Antibody Fv variants against the Spt6 S1 motif domain

The starting design was an antibody Fv set against the S1 motif domain of transcription elongation factor Spt6 from Emericella nidulans, with its first heavy-chain loop lying along a short target helix. No binder here was made or tested; all structures and binding effects were computed.

Target: GMVVPISIKSIRDDHIEGKLDCGVDALVGESEMTDRYDIPVRAIYSLHQTVPAKVMFLNRKTFTCNVSLR

Starting design: VH: EVQLQQSGPELVKPGASVKMSCKASGYDLLFFFMHWVKQKPGQGLEWIGYITPYDGRTKYNEKFKGKATLTSDKSSSTAYMELSSLTSEDSAVYYCARLFSSKYWGQGTLVTVSA VL: DIVMTQSPATLSVTPGDRVSLSCRASQSISIFLHWYRQKSHESPRLLIKYANERLSGIPSRFSGSGSGSDFTLSINSVEPEDVGVYYCQNRSSGVVTFGSGTKLEIK

Modelled complex:
């Protein structure tokens, strides 16, 4: 539930990949990228952009977390 | 590989309810929209609504509010749709789909409402 | 609600023909228009997203154009396997709308 900054590393139409400052990989699933369905995701976000992200689920086995940009 | 496997055909009587399933495999269901679409024989596609399995958010086409109920079970990676108060107008093939960039659709569930 | 009107309803062609399928939205949807094809007894398949972006594996004879409210799917040399029903689709504010469909058949 905490909000942390992530750096965007990859933008795809159905997910975004990023990285937290601590080095953990962040995954933004399709439903969590935006509330704005009238704009392509790549028009909202840019590679290397830092954005606030809410932590939804942390997977300690893969060193990844699911985050929300909504 | 992502696959959406739907439950088998249903023959039901007017006034009854039916609940069908859509099992996702090869991918994490939780943070992606699962859409449902109706297609009457020989007719076009009609969007029913979606569910987000992680938190159960739903959005319905106004036409289907009160007719369709969308639910999901995170532990089994399965989404469900229940249709209530069936009439002959509900006879159709019903698809679950990850619309847009994933391009994955289930094979469809045929519902036949017959007296 | 957005209404998507496709024309013609049925298009009968000879292999090799260039064809154009029209989709008109009742209000501007910018580039949020996607094209699907449904072959007989199969589920629909996404062909083009965002009006003109062809998915991987879709033959180059398919192209999409348009923005705002008027969109076109073109097939520059129809092949027999292109038979099916073509649907345009929009998603706006979480609501999904499909067009009425255009049936493409070979004479």
């Amino acid at each position: 539930g905490m909000v942390v900054p992530i750096s965007i590393k990859s933008i795809r139409d159905d997910h975004i990949e990023g990285k937290l400052d601590c080095g953990v990989d962040a995954l933004v699933g399709e439903s969590e990228m935006t509330d704005r369905y009238d704009i392509p995701v790549r028009a909202i976000y840019s590679l290397h952009q830092t954005v606030p992200a809410k932590v939804m689920f942390l997977n300690r086995k893969t060193f990844t977390c699911n985050v929300s940009l909504r | 590989e992502v696959q959406l496997q739907q439950s088998g055909p249903e023959l039901v009587k007017p006034g009854a309810s039916v609940k069908m399933s859509c099992k996702a495999s090869g991918y994490d269901l939780l943070f992606f929209f699962m859409h449902w679409v109706k297609q009457k024989p020989g007719q076009g596609l009609e969007w029913i609504g979606y569910i987000t399995p992680y938190d159960g958010r739903t959005k319905y086409n106004e036409k289907f509010k009160g007719k369709a109920t969308l639910t999901s079970d995170k532990s089994s990676s399965t989404a469900y749709m229940e249709l209530s108060s069936l009439t002959s107008e509900d006879s159709a093939v019903y698809y679950c789909a990850r619309l847009f960039s994933s391009k994955y659709w289930g094979q469809g569930t045929l519902v036949t409402v017959s007296a | 609600d957005i209404v998507m009107t496709q024309s013609p309803a049925t298009l009968s062609v000879t292999p090799g023909d260039r064809v154009s399928l029209s989709c008109r939205a009742s209000q501007s949807i910018s580039i949020f228009l996607h094209w699907y094809r449904q072959k007989s007894h199969e589920s629909p398949r996404l062909l083009i997203k965002y009006a003109n972006e062809r998915l991987s594996g879709i033959p180059s004879r398919f192209s999409g154009s348009g923005s705002g409210s008027d969109f076109t799917l073109s097939i520059n040399s129809v092949e027999p396997e292109d038979v099916g029903v073509y649907y345009c689709q929009n998603r706006s504010s979480g609501v999904v709308t499909f067009g009425s469909g255009t049936k493409l058949e070979i004479k």

Numbering runs sequentially along each chain. Residues marked heavy or light belong to the antibody, and all others to the target.

Heavy Phe31 and Phe33 made backbone hydrogen bonds to the helix at Glu30 and Ser31. Heavy Arg57 and Arg98 formed salt bridges with Glu32 and Asp14, while the light chain covered the loop from Tyr37 to Pro40. Each variant was built on and compared with the template, meaning the best design so far.

Heavy Ser101→Gly removed a CDR-H3 side chain that lay against Asp13 and Asp14 and hydrogen-bonded to the Asp14 backbone. With glycine in place, predicted binding stayed level. Only a faint contact with Asp13 remained, suggesting that the serine contributed little. The template was unchanged.

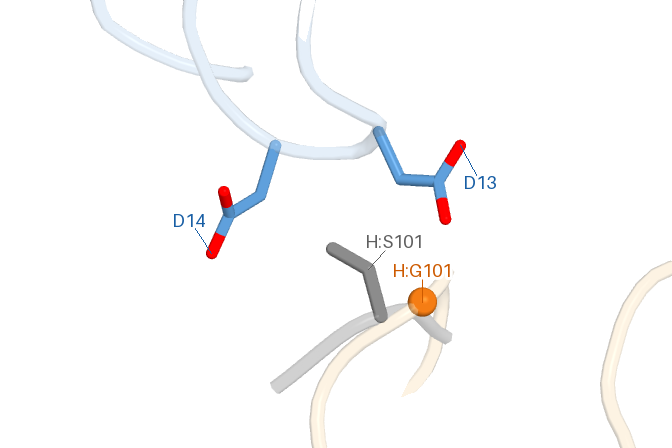
Heavy Ser101→Gly beside Asp13 and Asp14, with the old side chain gray, the new one orange and target residues blue. Only one of the repeated predictions is pictured each time, with dashes for its possible hydrogen bonds; some don't hold up in repeat predictions, and the text doesn't count them.

Heavy Phe32→Tyr + light Ser92→Tyr altered a ring resting on Asp14 and Glu30 and a CDR-L3 serine with no steady contact. This variant was predicted to bind better and became the template. Heavy Tyr32 kept the same partners, and light Tyr92 reached Asp38. Tyrosine offers a broad ring with a polar tip, which may suit these acidic patches, though the gain could not be assigned to either change.

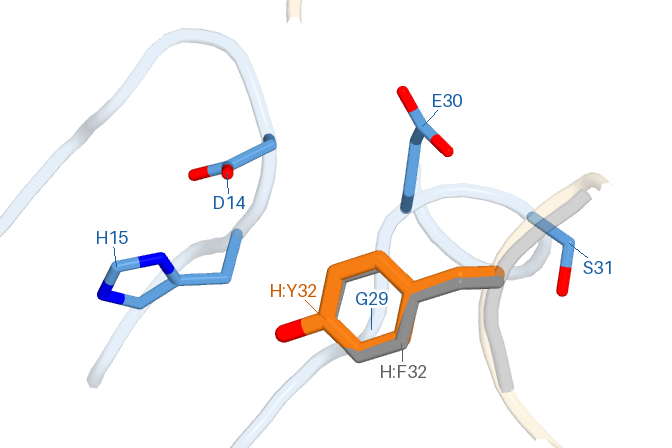
Heavy Phe32→Tyr near Asp14, His15 and Glu30.

Heavy Tyr32→Gln + heavy Tyr54→Met replaced the ring on Asp14 and Glu30 and a CDR-H2 ring on Met56. The pair probably left the antibody binding far less tightly, and was dropped. Heavy Gln32 touched only Glu30, and heavy Met54 hardly reached Met56. Flexible chains seemed poor substitutes for flat rings.

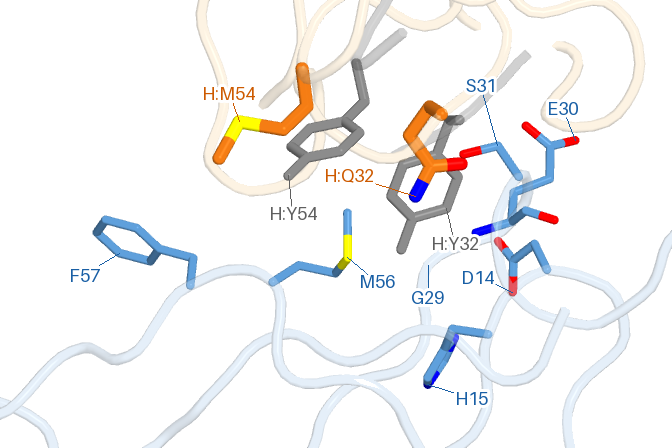
Heavy Tyr32→Gln + heavy Tyr54→Met with Asp14, Glu30, Met56 and Phe57.

Heavy Phe33→Tyr + light Phe32→Leu changed one ring lying on Glu30, Ser31 and Tyr37 and another spanning Asp38, Ile39 and Pro40. Predicted binding held steady, so the template stayed. Heavy Tyr33 added a hydrogen bond to Tyr37, and light Leu32 kept the old partners, suggesting that the light-chain site did not need a ring.

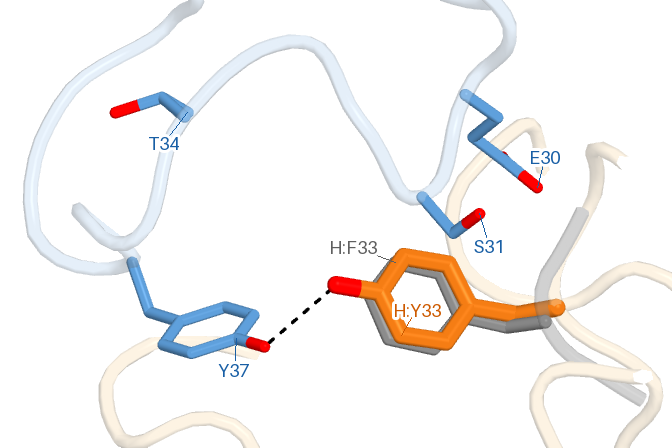
Heavy Phe33→Tyr among Glu30, Ser31 and Tyr37.

Heavy Phe31→Tyr + heavy Tyr32→Arg involved the residue that bonded to the helix and leaned on Met56 and Asn66, plus its neighbor on Asp14 and Glu30. The variant was predicted to bind worse and was set aside. Heavy Tyr31 kept its contacts, and heavy Arg32 gained a salt bridge to Asp14, so the contacts did not explain the decline. An exposed charge pair may not repay the cost of shedding water.

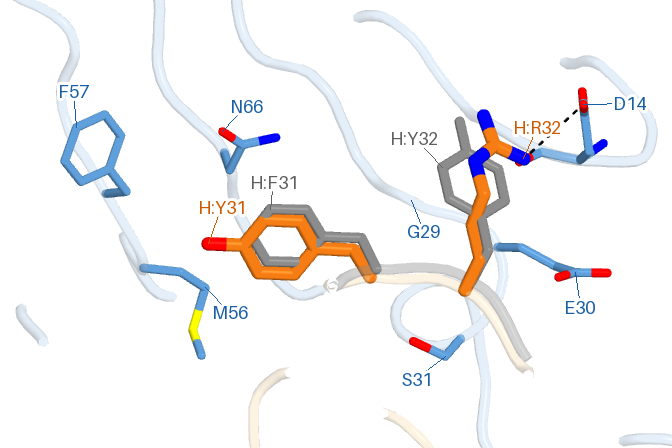
Heavy Phe31→Tyr + heavy Tyr32→Arg with Asp14, Glu30, Met56 and Asn66.

Heavy Phe31→Thr + light Arg91→Val replaced the ring on Met56 and Asn66 and an arginine that only grazed Tyr37. The antibody probably bound just as tightly, and the template was kept. Heavy Thr31 preserved the backbone bonds and touched Gly29, Glu32, Met56 and Phe57, while light Val91 still grazed Tyr37. The backbone at heavy 31 may have mattered more than its ring.

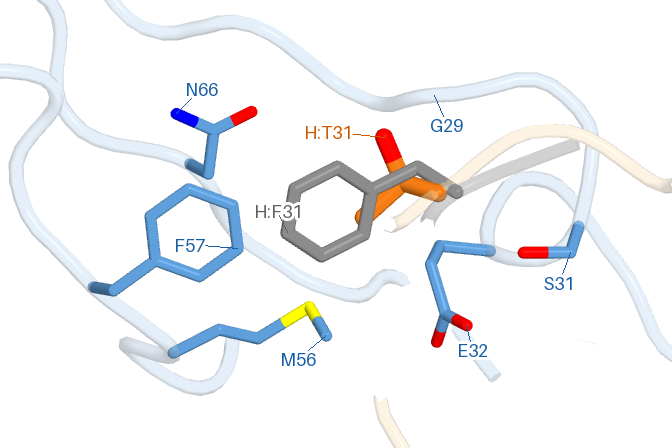
Heavy Phe31→Thr near Gly29, Glu32, Met56 and Phe57.

Heavy Phe31→Asp + heavy Tyr32→Leu removed the adjacent rings over Met56 and Asn66 and over Asp14 and Glu30. Predicted binding fell sharply, and neither change was kept. Heavy Asp31 held the backbone bonds and hydrogen-bonded to Asn66 but left Met56. Heavy Leu32 scarcely touched the helix, and the heavy Arg98 bridge to Asp14 disappeared. Lost packing and added negative charge near an acidic helix were both plausible causes.

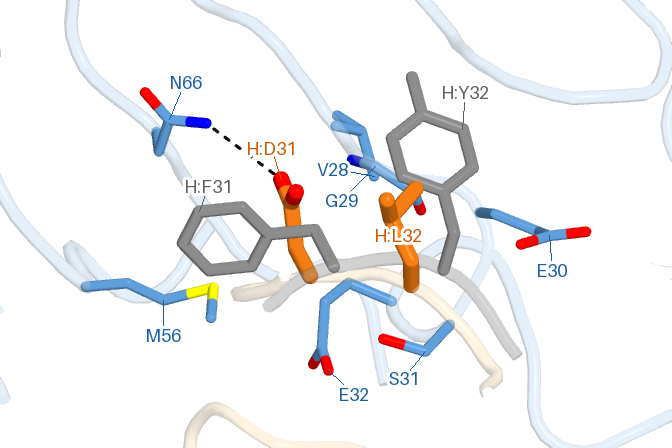
Heavy Phe31→Asp + heavy Tyr32→Leu with Glu30, Ser31, Glu32, Met56 and Asn66.

Heavy Tyr50→Arg + light Ser93→Ala changed two residues at the fringe of Tyr37, the serine also brushing Asp38. The variant was predicted to bind about the same and was not adopted. Heavy Arg50 remained peripheral, and light Ala93 made a backbone hydrogen bond with Tyr37. Neither side chain appeared to bear much load.

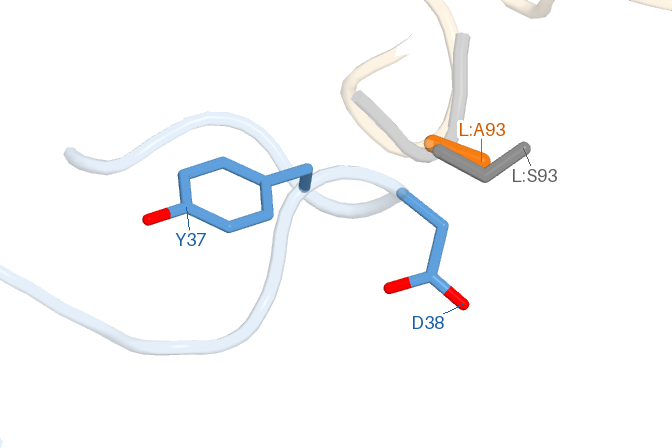
Light Ser93→Ala beside Tyr37 and Asp38.

Heavy Arg57→His + light Arg91→Leu replaced the salt-bridge partner of Glu32, which also sat near Arg70, and the arginine skimming Tyr37. This probably left binding much weaker, and the template stood. Heavy His57, shorter and mostly uncharged, made no steady contact, while light Leu91 remained marginal. Since valine had been tolerated at light 91, the lost bridge to Glu32 was the likelier cause.

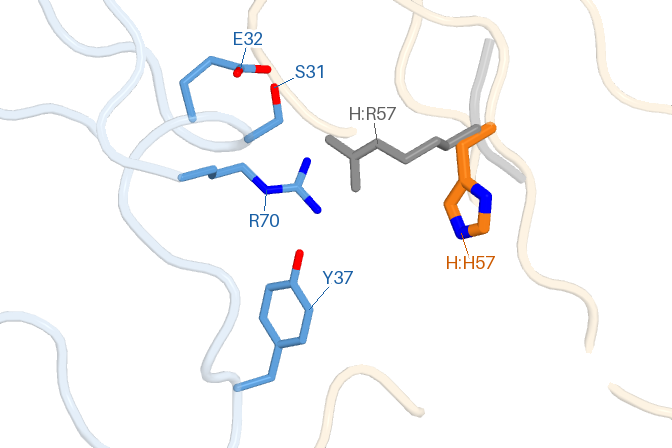
Heavy Arg57→His with Ser31, Glu32 and Arg70.

Heavy Phe33→Tyr + light Tyr92→His altered the ring on Glu30, Ser31 and Tyr37 and the ring on Asp38. With both in place, predicted binding dropped steeply, and the variant was discarded. Heavy Tyr33 again hydrogen-bonded to Tyr37, though it no longer packed there, and light His92 lost Asp38. Heavy Tyr33 had been tolerated earlier, so suspicion fell on the smaller ring at light 92.

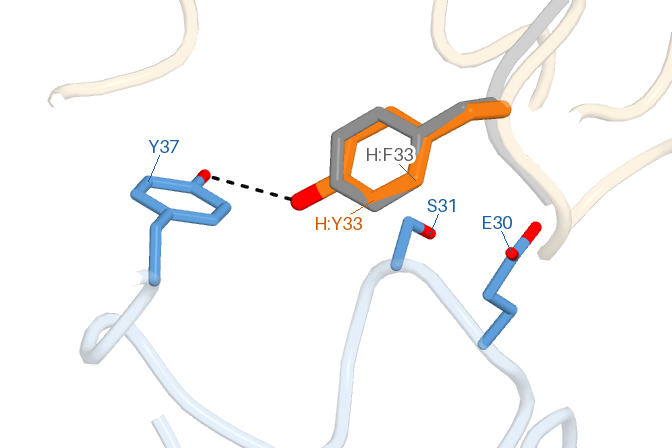
Heavy Phe33→Tyr with Glu30, Ser31 and Tyr37.

Light Arg91→Trp + light Tyr92→Asn changed the CDR-L3 residues grazing Tyr37 and resting on Asp38. The variant was predicted to bind far worse and went no further. Light Trp91 gained no real contact for its bulk, and light Asn92 barely reached Asp38, again hinting that light 92 needed a long side chain.

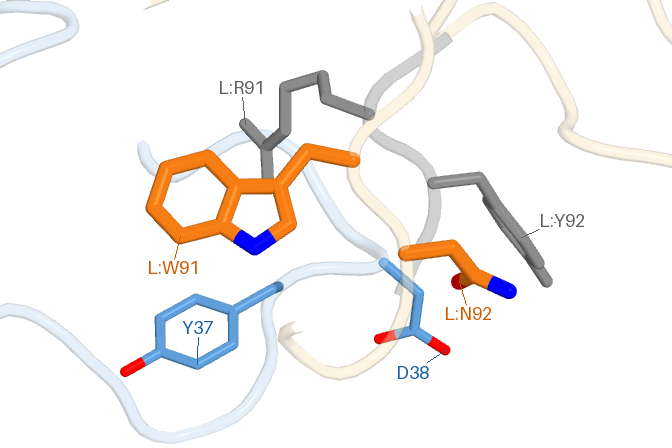
Light Arg91→Trp + light Tyr92→Asn beside Tyr37 and Asp38.

Light Phe32→Val shrank the CDR-L1 residue spanning Asp38, Ile39 and Pro40. It probably left the antibody binding more tightly, and was carried into the template. The valine touched only Asp38, but light Tyr50 settled on Pro40, heavy Phe100 met Asp13, and heavy Tyr54 hydrogen-bonded to the Met56 backbone. Less bulk may have let the surrounding loops seat better.

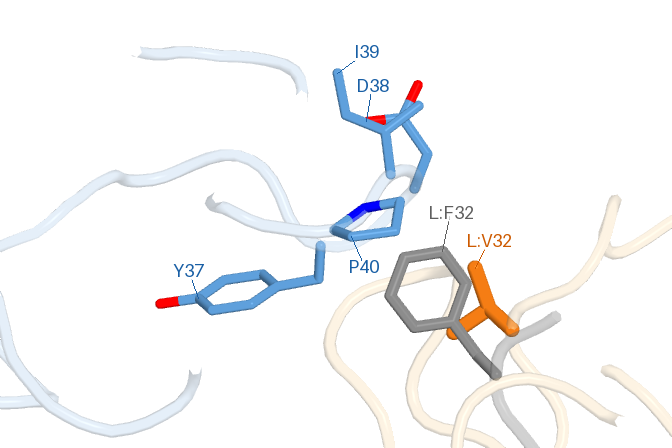
Light Phe32→Val next to Asp38, Ile39 and Pro40.

Heavy Phe100→Ser + heavy Ser101→Gly trimmed a ring on Asp13 and a serine that now touched Asp14 and hydrogen-bonded to Glu30. Predicted binding stayed level, as did the template. Heavy Ser100 took over the bond to Glu30, perhaps offsetting the losses, while heavy Gly101 only brushed the two aspartates.

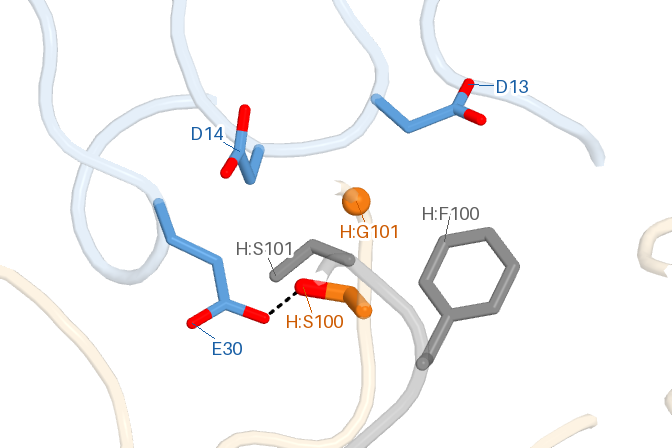
Heavy Phe100→Ser + heavy Ser101→Gly with Asp13, Asp14 and Glu30.

Heavy Phe33→Tyr + heavy Thr52→Val changed the ring on Glu30, Ser31 and Tyr37 and a threonine against Ser31. The variant was predicted to bind better and became the template. Heavy Tyr33 both packed on and hydrogen-bonded to Tyr37, heavy Val52 stayed on Ser31, and heavy Leu30 and Tyr54 gained Phe57. Valine has threonine's shape without the hydroxyl and may have suited a covered site. Heavy Tyr33 had brought no gain in earlier pairings, so the benefit could have come from the valine or the combination.

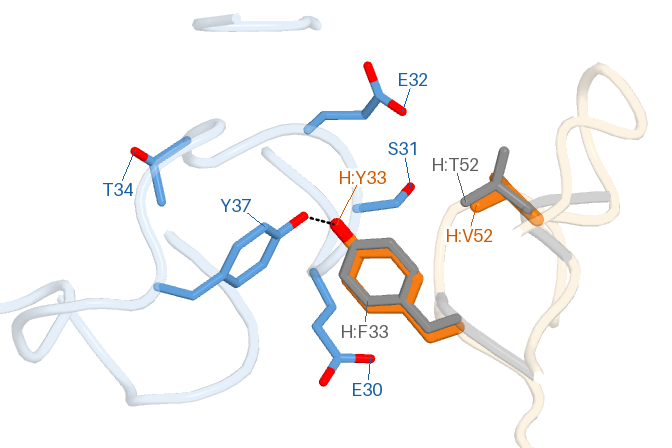
Heavy Phe33→Tyr + heavy Thr52→Val around Glu30, Ser31 and Tyr37.

Light Tyr92→Val shortened the residue resting on Asp38. Binding was probably less tight, so the tyrosine stayed. Valine made no steady contact. This lone change supported the inference from histidine and asparagine that tyrosine's reach to Asp38 mattered.

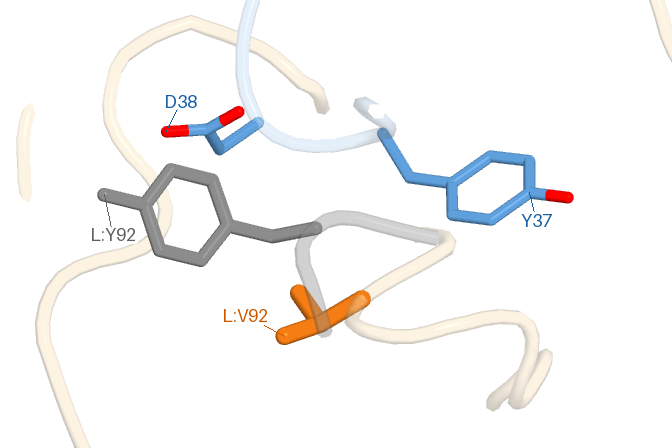
Light Tyr92→Val near Tyr37 and Asp38.

Heavy Tyr33→His + heavy Tyr54→His replaced the rings on Glu30, Ser31 and Tyr37 and on Met56 and Phe57. Predicted binding fell a long way, and the template was retained. The antibody shifted on the target: heavy His33 left Tyr37, heavy His54 traded Met56 for Asn66, and heavy Phe31 lost a backbone bond to Ser31. The smaller, more polar rings apparently could not hold the original seating, despite new hydrogen bonds.

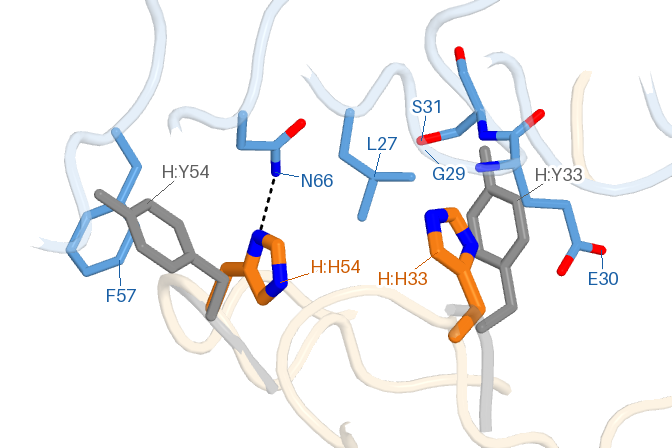
Heavy Tyr33→His + heavy Tyr54→His with Glu30, Ser31, Phe57 and Asn66, the old binder laid onto the new pose.

The best design carried heavy Phe32→Tyr + heavy Phe33→Tyr + heavy Thr52→Val + light Phe32→Val + light Ser92→Tyr. It was predicted to bind far better than the starting design, with a confidently modelled interface.

Final design: VH: EVQLQQSGPELVKPGASVKMSCKASGYDLLFYYMHWVKQKPGQGLEWIGYIVPYDGRTKYNEKFKGKATLTSDKSSSTAYMELSSLTSEDSAVYYCARLFSSKYWGQGTLVTVSA VL: DIVMTQSPATLSVTPGDRVSLSCRASQSISIVLHWYRQKSHESPRLLIKYANERLSGIPSRFSGSGSGSDFTLSINSVEPEDVGVYYCQNRYSGVVTFGSGTKLEIK

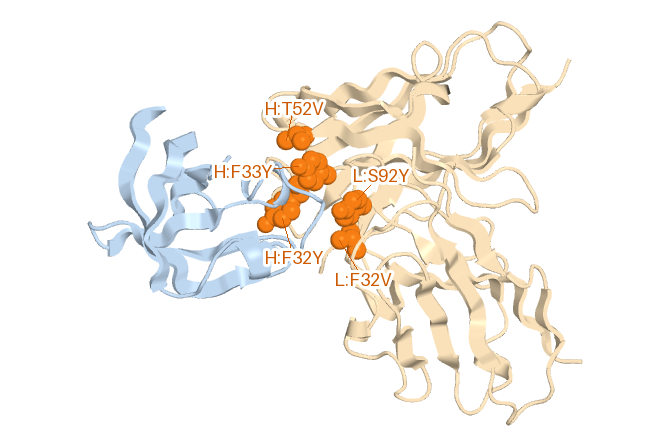
The whole final complex, with the target pale blue, the binder pale orange and side chains that differ from the start as orange spheres.

Overall, the predictions favored a binder that held the Glu30–Ser31 helix through the backbone of heavy 31 and 33, with phenylalanine or threonine at heavy 31. They favored tyrosines at heavy 32, 33 and 54 against Glu30, Tyr37 and the Met56–Phe57 patch, and valine at heavy 52, although these were changed only in pairs. Arginine at heavy 57 appeared important for Glu32, and heavy Arg98 remained paired with Asp14. On the light chain, the clearest preferences were a small valine at 32 and a far-reaching tyrosine at 92, both on Asp38. Heavy 100 and 101 looked tolerant. The predictions argued against shortening light 92 or heavy 57, and against variants that put aspartate at heavy 31, non-aromatic residues at heavy 32, or histidines at heavy 33 and 54, even when those brought new polar bonds.